# Mutating a minibinder against a JAB1/MPN/MOV34 metalloenzyme domain

The target was a JAB1/MPN/MOV34 metalloenzyme domain-containing protein from Chloroflexota, and the binder was a 68-residue minibinder.

Target: MGRTDSIICDFNELIFGGGGIMLPTLVIPSACYHRMLKHIQACIPEEACGILGGKGMNVELVIPVTNREHSPVRFYMEPLELLHALETLESEQLEMNGIFHSHPTGPQIPSETDIKEFLYTGIPTLIWSYTDTGWVLRAFQICKGNYEEIGLYLE

Starting binder: VSAEERRERRRQFLRDMRDILERLEEMHEEALEEAEENGGSYDEPDAQFERMKDNLERHVAASLPQFN

The site centered on a target helix bearing nonpolar Pro79, Leu80, Leu83 and Leu86 and acidic Glu87 and Glu90. Nearby lay the target's strand residues Glu95 and Met96 and loop residues Arg68, Tyr76, Glu78, Leu119 and Tyr120. The binder met this surface with two helices and its final residue.

Every structure and binding outcome below was computed, and none was measured.

## Round 1: Pro65Ala and Asn68Gln

The Pro65Ala/Asn68Gln variant was predicted to be a much weaker binder than the running best, here the starting design. Late in binder helix 2, Pro65 had packed against target Leu119 and Tyr120, whereas alanine kept no steady contact. The binder shifted, and its terminal Gln68 left target Tyr120 to pack on Glu95 and hydrogen-bond to the Met96 backbone.

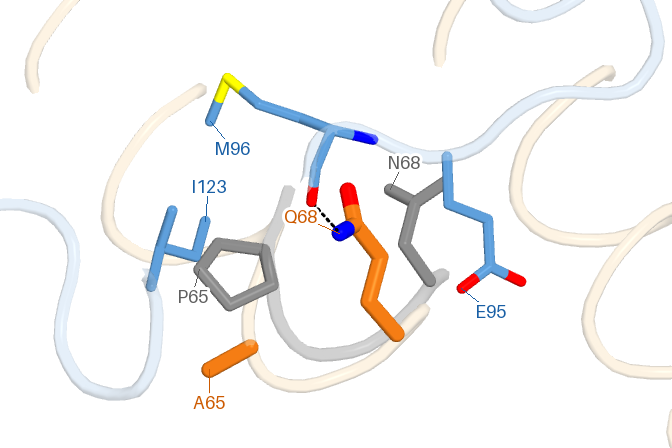
Asn68Gln and Pro65Ala near target Glu95, Met96 and Ile123, with the old binder overlaid on the new pose (old side chains gray, new orange, target blue). Each close-up shows one of several predicted models, with close polar atoms joined by dashes; only those that persist from model to model count as bonds in the text.

## Round 2: Arg11Leu and Glu57Asp

The Arg11Leu/Glu57Asp variant's predicted affinity fell sharply. Leucine in binder helix 1 still packed on target Glu90 but could not form a salt bridge. In helix 2, Glu57 had paired with target Arg68 and packed on Pro79 and Leu80. The shorter aspartate traded these contacts for a hydrogen bond to target Tyr76 in a shifted pose.

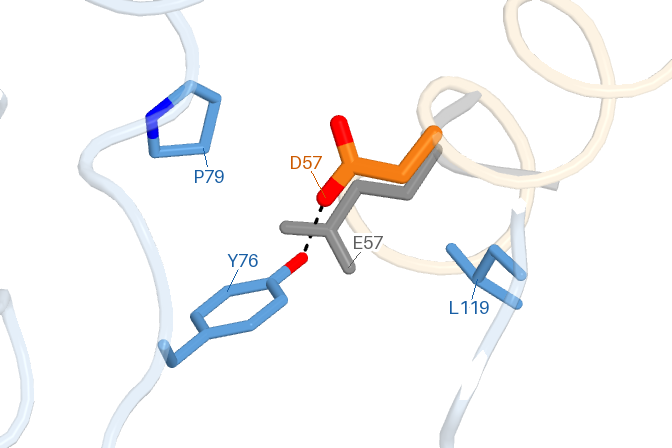
Glu57Asp, overlaid on the new pose, near target Tyr76, Pro79 and Leu119.

## Round 3: Glu57Val and Pro65Leu

The modeled complex suggested that Glu57Val with Pro65Leu left binding essentially unchanged. The binder shifted, with Val57 packing on target Pro79 and Leu82 and Leu65 only grazing target Thr121. Binder Glu50 took over the salt bridge to target Arg68, perhaps compensating for the lost glutamate.

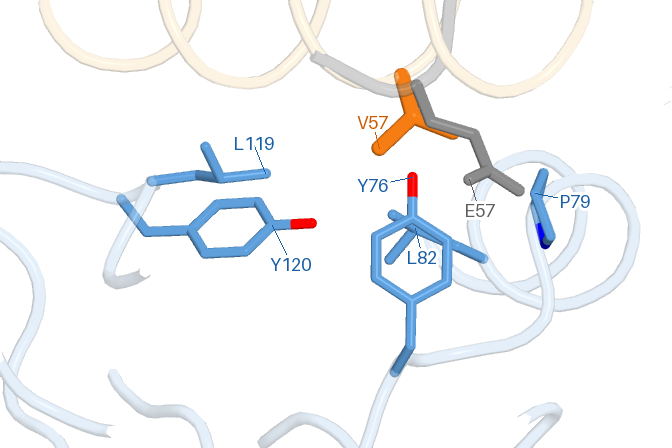
Glu57Val, overlaid on the new pose, near target Tyr76, Pro79, Leu82 and Tyr120.

## Round 4: Val1Met and Arg7Lys

With Val1Met and Arg7Lys, predicted binding went up. The binder's first residue had no steady target contact in either form. Lys7, in helix 1, kept arginine's salt bridge to target Glu95 without the accompanying packing, and binder Val60 gained contact with target Pro79. These small changes did not clearly explain the gain. Both mutations entered the running best.

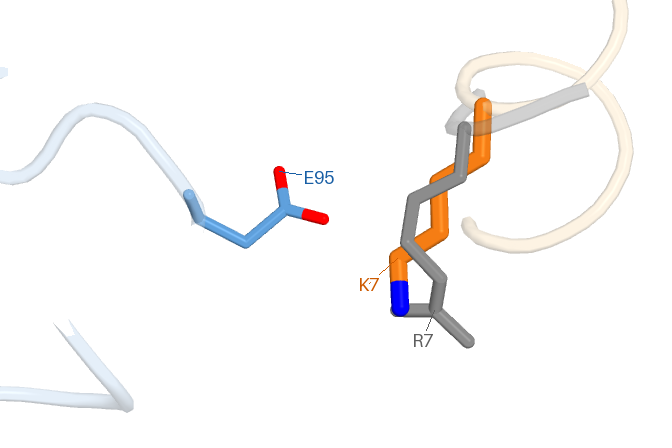
Arg7Lys beside target Glu95.

## Round 5: Glu50Asp and Ala61Ile

Glu50Asp with Ala61Ile was strongly unfavorable for predicted binding. Binder position 50 lacked steady contact before and after. Ala61, in helix 2, had packed on target Pro79, but isoleucine merely brushed Leu82 and Leu119 as the pose shifted. A branched side chain may have been too bulky here.

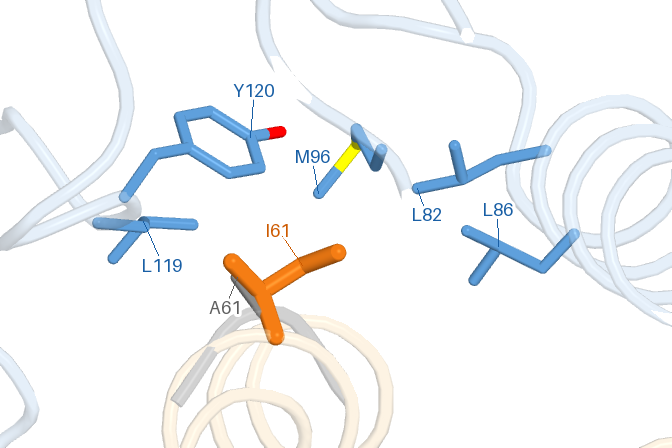
Ala61Ile, overlaid on the new pose, near target Leu82, Leu86, Leu119 and Tyr120.

## Round 6: Asp54Arg and Val60Met

The Asp54Arg/Val60Met variant was modeled as a far weaker binder than the running best. Helix 2 position 54, previously without steady contact, reached target Glu69 and Tyr76, while Met60 kept target Leu83 but exchanged Pro79 for Leu82. The binder shifted, and its Lys7 and Arg10 lost their salt bridges to target Glu95. New contacts thus came at the expense of established ones.

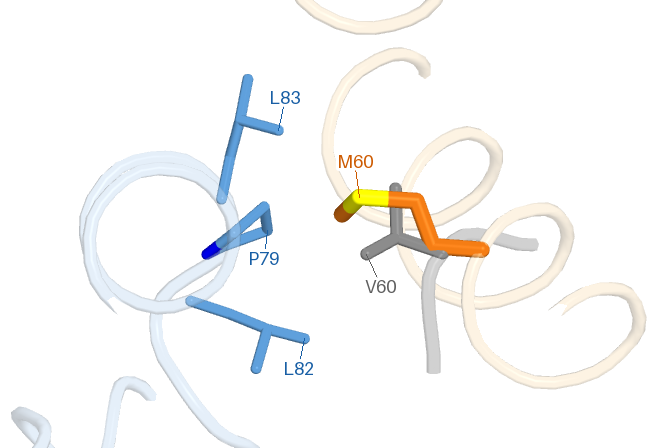
Val60Met, overlaid on the new pose, near target Pro79, Leu82 and Leu83.

## Round 7: Asp54Arg and Glu57Val

The Asp54Arg/Glu57Val variant's computed affinity was maintained. Binder Arg54 again formed a salt bridge with target Glu69 and packed on Tyr76, while Val57 kept only target Pro79. This shifted pose also lacked the bridges to target Glu95, so their loss did not always bring a penalty.

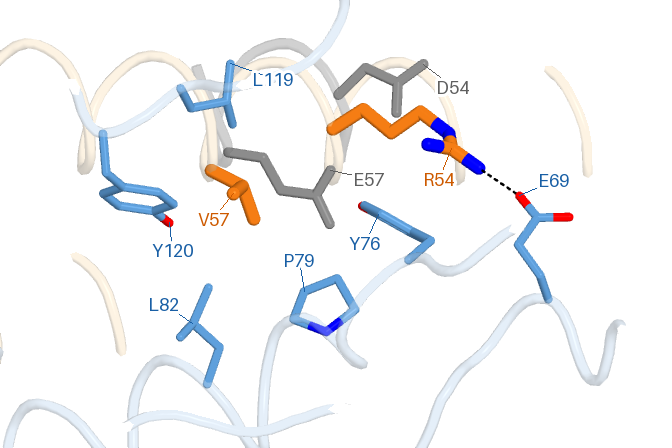
Glu57Val and Asp54Arg, overlaid on the new pose, near target Glu69, Tyr76 and Pro79.

## Round 8: Glu57Thr and Pro65Gly

The model suggested that Glu57Thr with Pro65Gly greatly loosened binding. In a shifted pose, binder Thr57 lost the bridge to target Arg68 and only skimmed the surface around Pro79. Gly65, having no side chain, gave up target Leu119 and Tyr120. Unlike the valine and leucine of round 3, these residues offered little nonpolar surface.

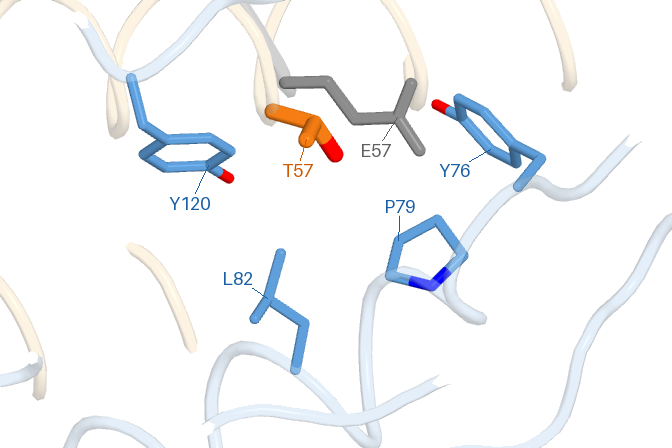
Glu57Thr, overlaid on the new pose, near target Tyr76, Pro79, Leu82 and Tyr120.

## Round 9: Arg11Tyr and Glu57Arg

With Arg11Tyr and Glu57Arg, expected binding dropped steeply. Binder Tyr11 packed on target Glu90 but lost the salt bridge. Reversing the charge at binder position 57 preserved packing on target Pro79 and Leu80 and created a bridge to Glu78, but placed like charges together at target Arg68.

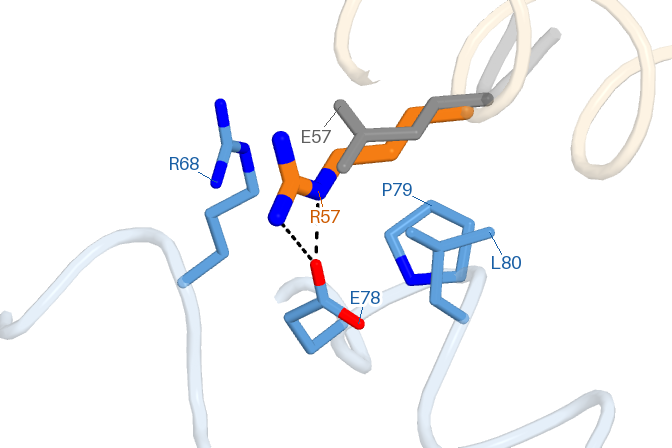
Glu57Arg among target Arg68, Glu78, Pro79 and Leu80.

## Round 10: Glu57Arg and Val60Leu

Glu57Arg with Val60Leu was neutral for predicted binding. Binder Arg57 again paired with target Glu78, while Leu60 added target Leu80 to valine's contacts with Pro79 and Leu83. Since Arg57 was tolerated here, round 9 may have suffered from losing Arg11, although the extra packing by Leu60 could also have masked a cost.

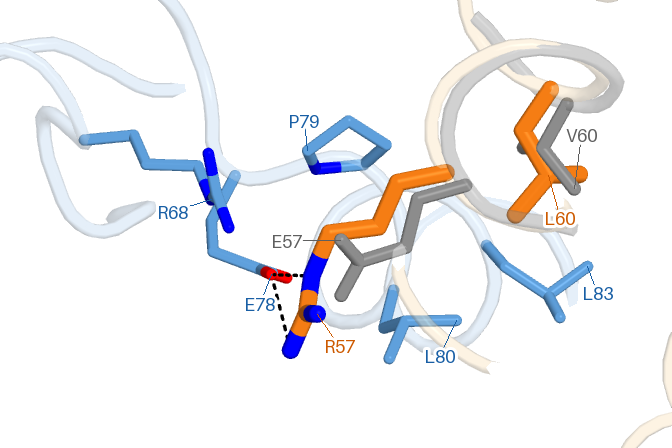
Glu57Arg and Val60Leu beside target Arg68, Glu78, Pro79, Leu80 and Leu83.

## Round 11: Leu64Met and Asn68Gln

The Leu64Met/Asn68Gln variant was predicted to be a stronger binder than the running best. Met64, late in binder helix 2, retained target Leu86 and Tyr120 and exchanged Leu82 for Leu83. Binder Gln68 added target Leu86 to asparagine's contacts with Met96 and Tyr120.

Longer, flexible side chains plausibly fitted this nonpolar patch better, though neither mutation was tested alone. Gln68 had fared differently alongside Ala65 in round 1, so its setting probably mattered. Both mutations joined the running best.

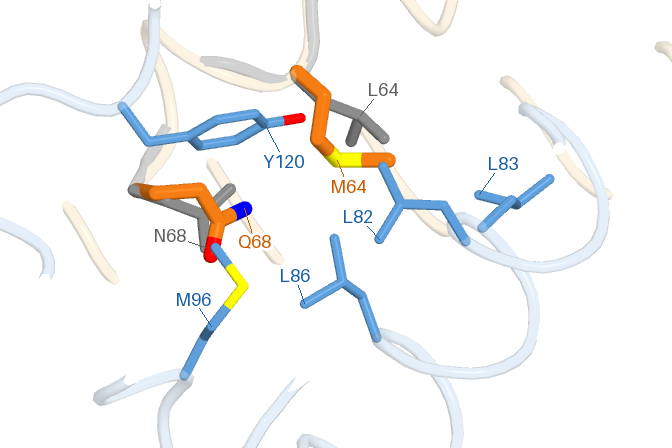
Asn68Gln and Leu64Met against target Leu82, Leu83, Leu86, Met96 and Tyr120.

## Round 12: Glu22Tyr and Glu50Asp

The Glu22Tyr/Glu50Asp variant's modeled affinity decreased greatly. Neither original residue had held a steady contact. Tyr22, in binder helix 1, just reached target His84, and Asp50 stayed clear of the target. The pose shifted and the bridges to target Glu95 disappeared, but the mutated residues' contacts did not reveal why.

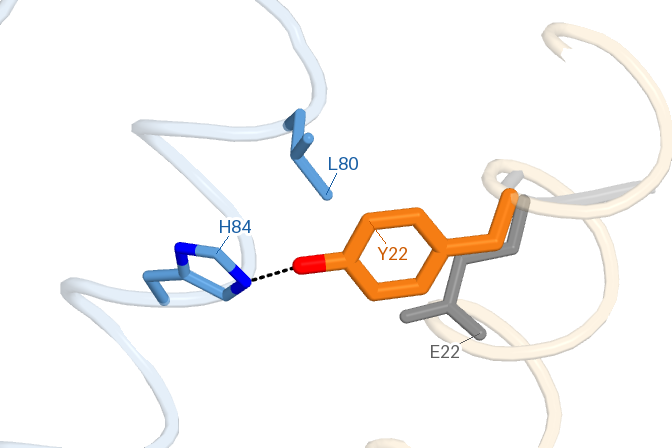
Glu22Tyr, overlaid on the new pose, near target Leu80 and His84.

## Round 13: Asp54Arg and Ala61Ile

The modeled complex indicated that Asp54Arg with Ala61Ile loosened binding substantially. This time binder Arg54 lay beside the like-charged target Arg68. Ile61 packed on target Pro79, which Ala61 had only grazed in the running best, while binder Val60 lost that contact. Repulsion and crowding may both have contributed.

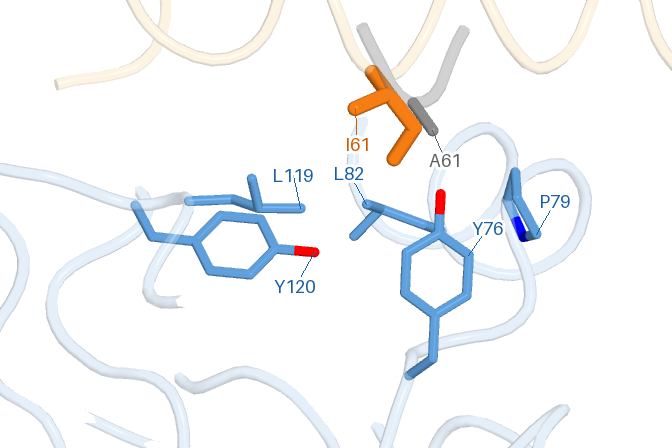
Ala61Ile near target Tyr76, Pro79, Leu82, Leu119 and Tyr120.

## Round 14: Leu14Phe and Leu56Tyr

With Leu14Phe and Leu56Tyr, predicted binding stayed about level. Leu14, in binder helix 1, had packed on target Leu86 and Glu87, but phenylalanine made no steady contact. Helix 2 position 56 went from brushing target Leu80 to packing on Leu86. The binder adopted a different pose, so the tie said little about aromatic residues in the original arrangement.

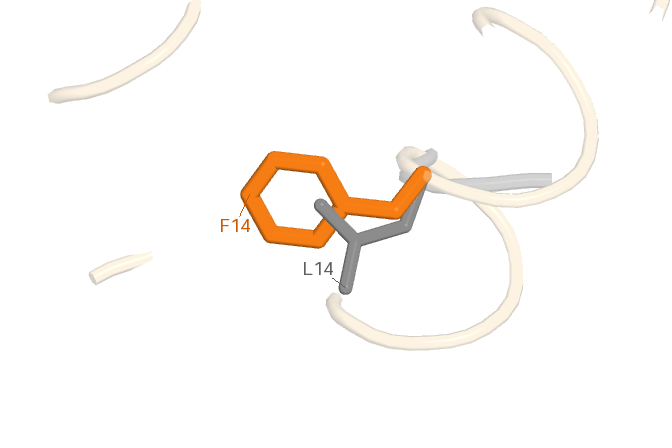
Leu14Phe, overlaid on the new pose, with no target residue near enough to draw.

## Round 15: Asp54Arg and Val60Met

Asp54Arg with Val60Met, now on the updated running best, was highly unfavorable for computed binding. As in round 6, binder Arg54 engaged target Glu69 and Tyr76, and Met60 packed on target Leu82 and Leu83. The shift broke the bridges from binder Lys7 to target Glu95 and from binder Glu57 to target Arg68.

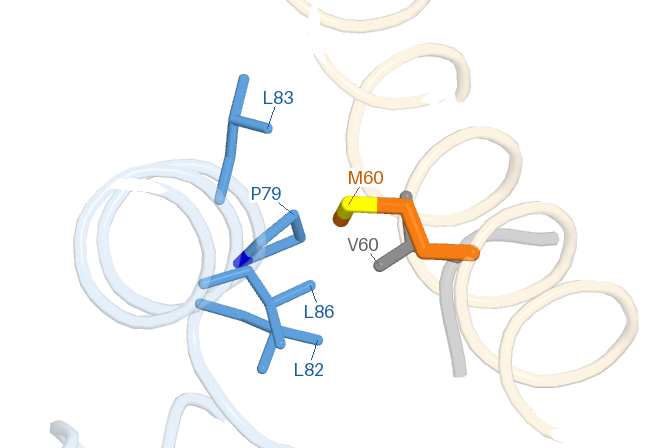
Val60Met, overlaid on the new pose, near target Pro79, Leu82, Leu83 and Leu86.

## Round 16: Lys7Arg and Arg11Glu

The Lys7Arg/Arg11Glu variant was predicted to bind much like the running best. Both binder positions lost steady contact, abandoning target Glu95 and Glu90 in a different pose. Glu11 would have faced a like charge at target Glu90, which may explain the rearrangement, though not the tie.

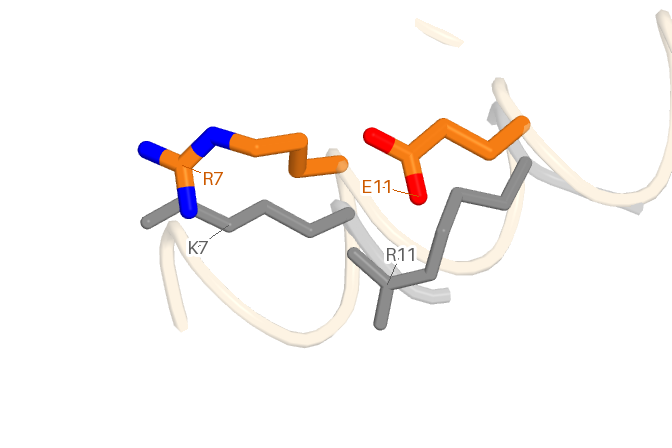
Arg11Glu and Lys7Arg, overlaid on the new pose, with no target residue near enough to draw.

## Round 17: Arg18Met and Glu57Asp

The Arg18Met/Glu57Asp variant's expected affinity decreased markedly. Arg18, in binder helix 1, had formed a salt bridge with target Glu87, whereas uncharged methionine only grazed Leu83. Binder Asp57 had no steady contact. Losing a charge pair on each helix probably contributed to the different pose that emerged.

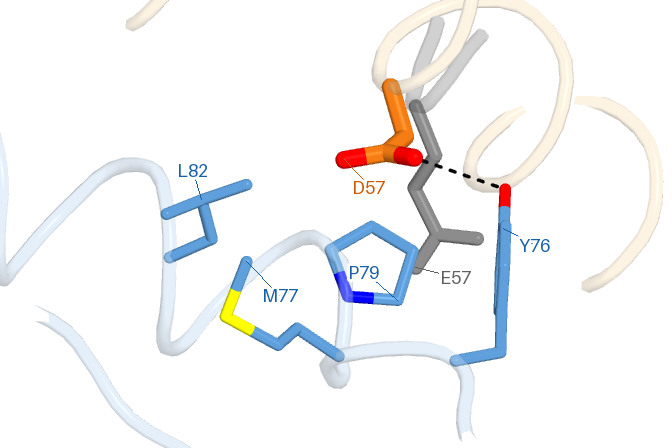
Glu57Asp, overlaid on the new pose, near target Tyr76, Met77, Pro79 and Leu82.

## Round 18: Lys53Arg and Glu57Asn

The model suggested that Lys53Arg with Glu57Asn loosened binding considerably. As the pose shifted, binder helix 2 position 53 left target Leu80 to lie against the like-charged Arg68. Binder Asn57 hydrogen-bonded to target Tyr76 in place of glutamate's salt bridge and packing, echoing the similarly short aspartate of round 2.

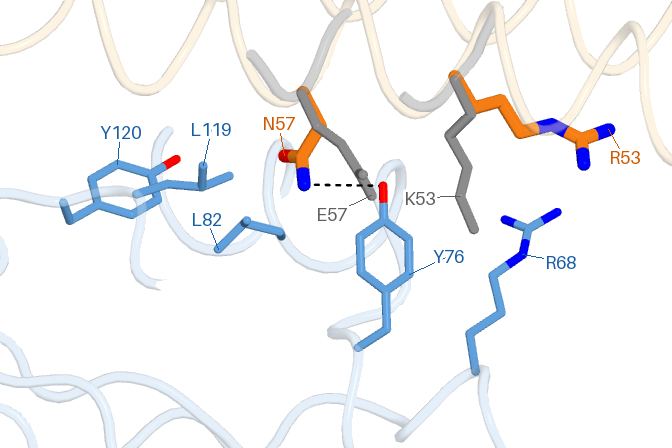
Glu57Asn and Lys53Arg, overlaid on the new pose, near target Arg68, Tyr76 and Leu82.

## Round 19: Lys53Ala and Met64Phe

With Lys53Ala and Met64Phe, predicted binding went far down. In a shifted pose, binder Ala53 packed on target Pro79 instead of Leu80. Binder Phe64 kept target Leu86 and gained Met96 but lost Leu83 and Tyr120. The rigid ring may have fitted less readily than leucine or methionine, although the shortened side chain at position 53 could equally have been responsible.

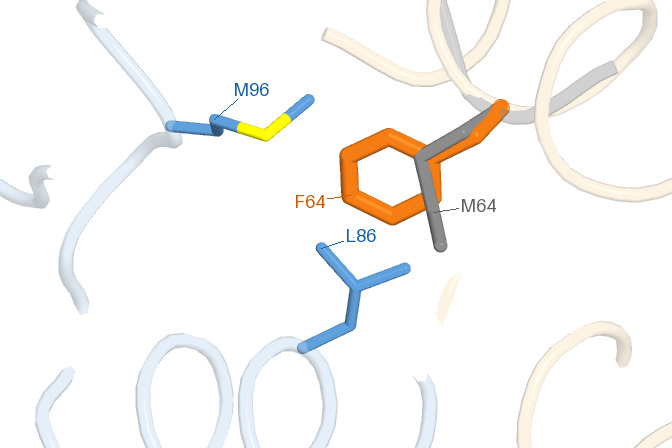
Met64Phe, overlaid on the new pose, near target Leu86 and Met96.

## What the target wants from a binder

The best design overall came from round 11 and carried Val1Met, Arg7Lys, Leu64Met and Asn68Gln. It was predicted to bind far better than the starting design, with a confidently modeled interface.

Final binder: MSAEERKERRRQFLRDMRDILERLEEMHEEALEEAEENGGSYDEPDAQFERMKDNLERHVAASMPQFQ

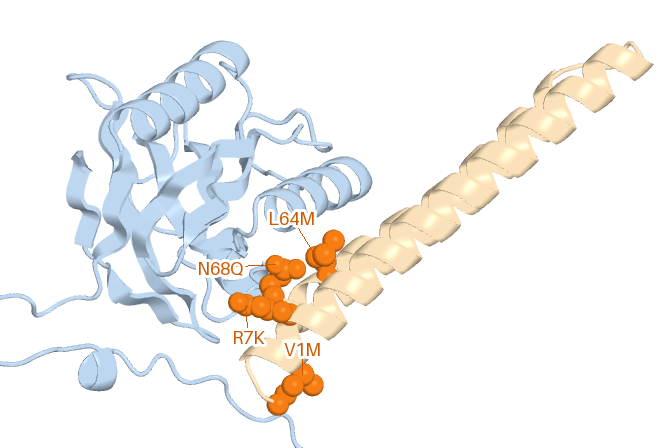
The final complex, with the target pale blue, the binder pale orange and the mutated side chains as orange spheres.

On binder helix 1, the predictions favored positive Lys7, Arg10, Arg11 and Arg18 facing the target's Glu87, Glu90 and Glu95. Beside these, nonpolar binder residues Leu14, Met17 and Leu21 covered target Leu86, Leu83 and Leu80, respectively.

On binder helix 2, they favored long side chains at Lys53 and Glu57 against target Leu80, with the glutamate also pairing with target Arg68. Valine or arginine at position 57 was tolerated in some combinations but brought no gain. Compact binder Val60 and Ala61 suited the surface near target Pro79. At the binder's end, flexible Met64 and Gln68, together with Pro65, covered the patch formed by target Leu83, Leu86, Met96, Leu119 and Tyr120.

The predictions disfavored variants with short polar residues at binder position 57, uncharged residues at 11 or 18, aspartate at 50, isoleucine at 61, phenylalanine at 64, or alanine or glycine at 65. Arginine at 53 or 54 was also usually costly. Because every mutation was tested with a partner, these cautions rest on combinations. Overall, the predictions favored conservative changes that preserved the pose, its charge pairs and its nonpolar packing.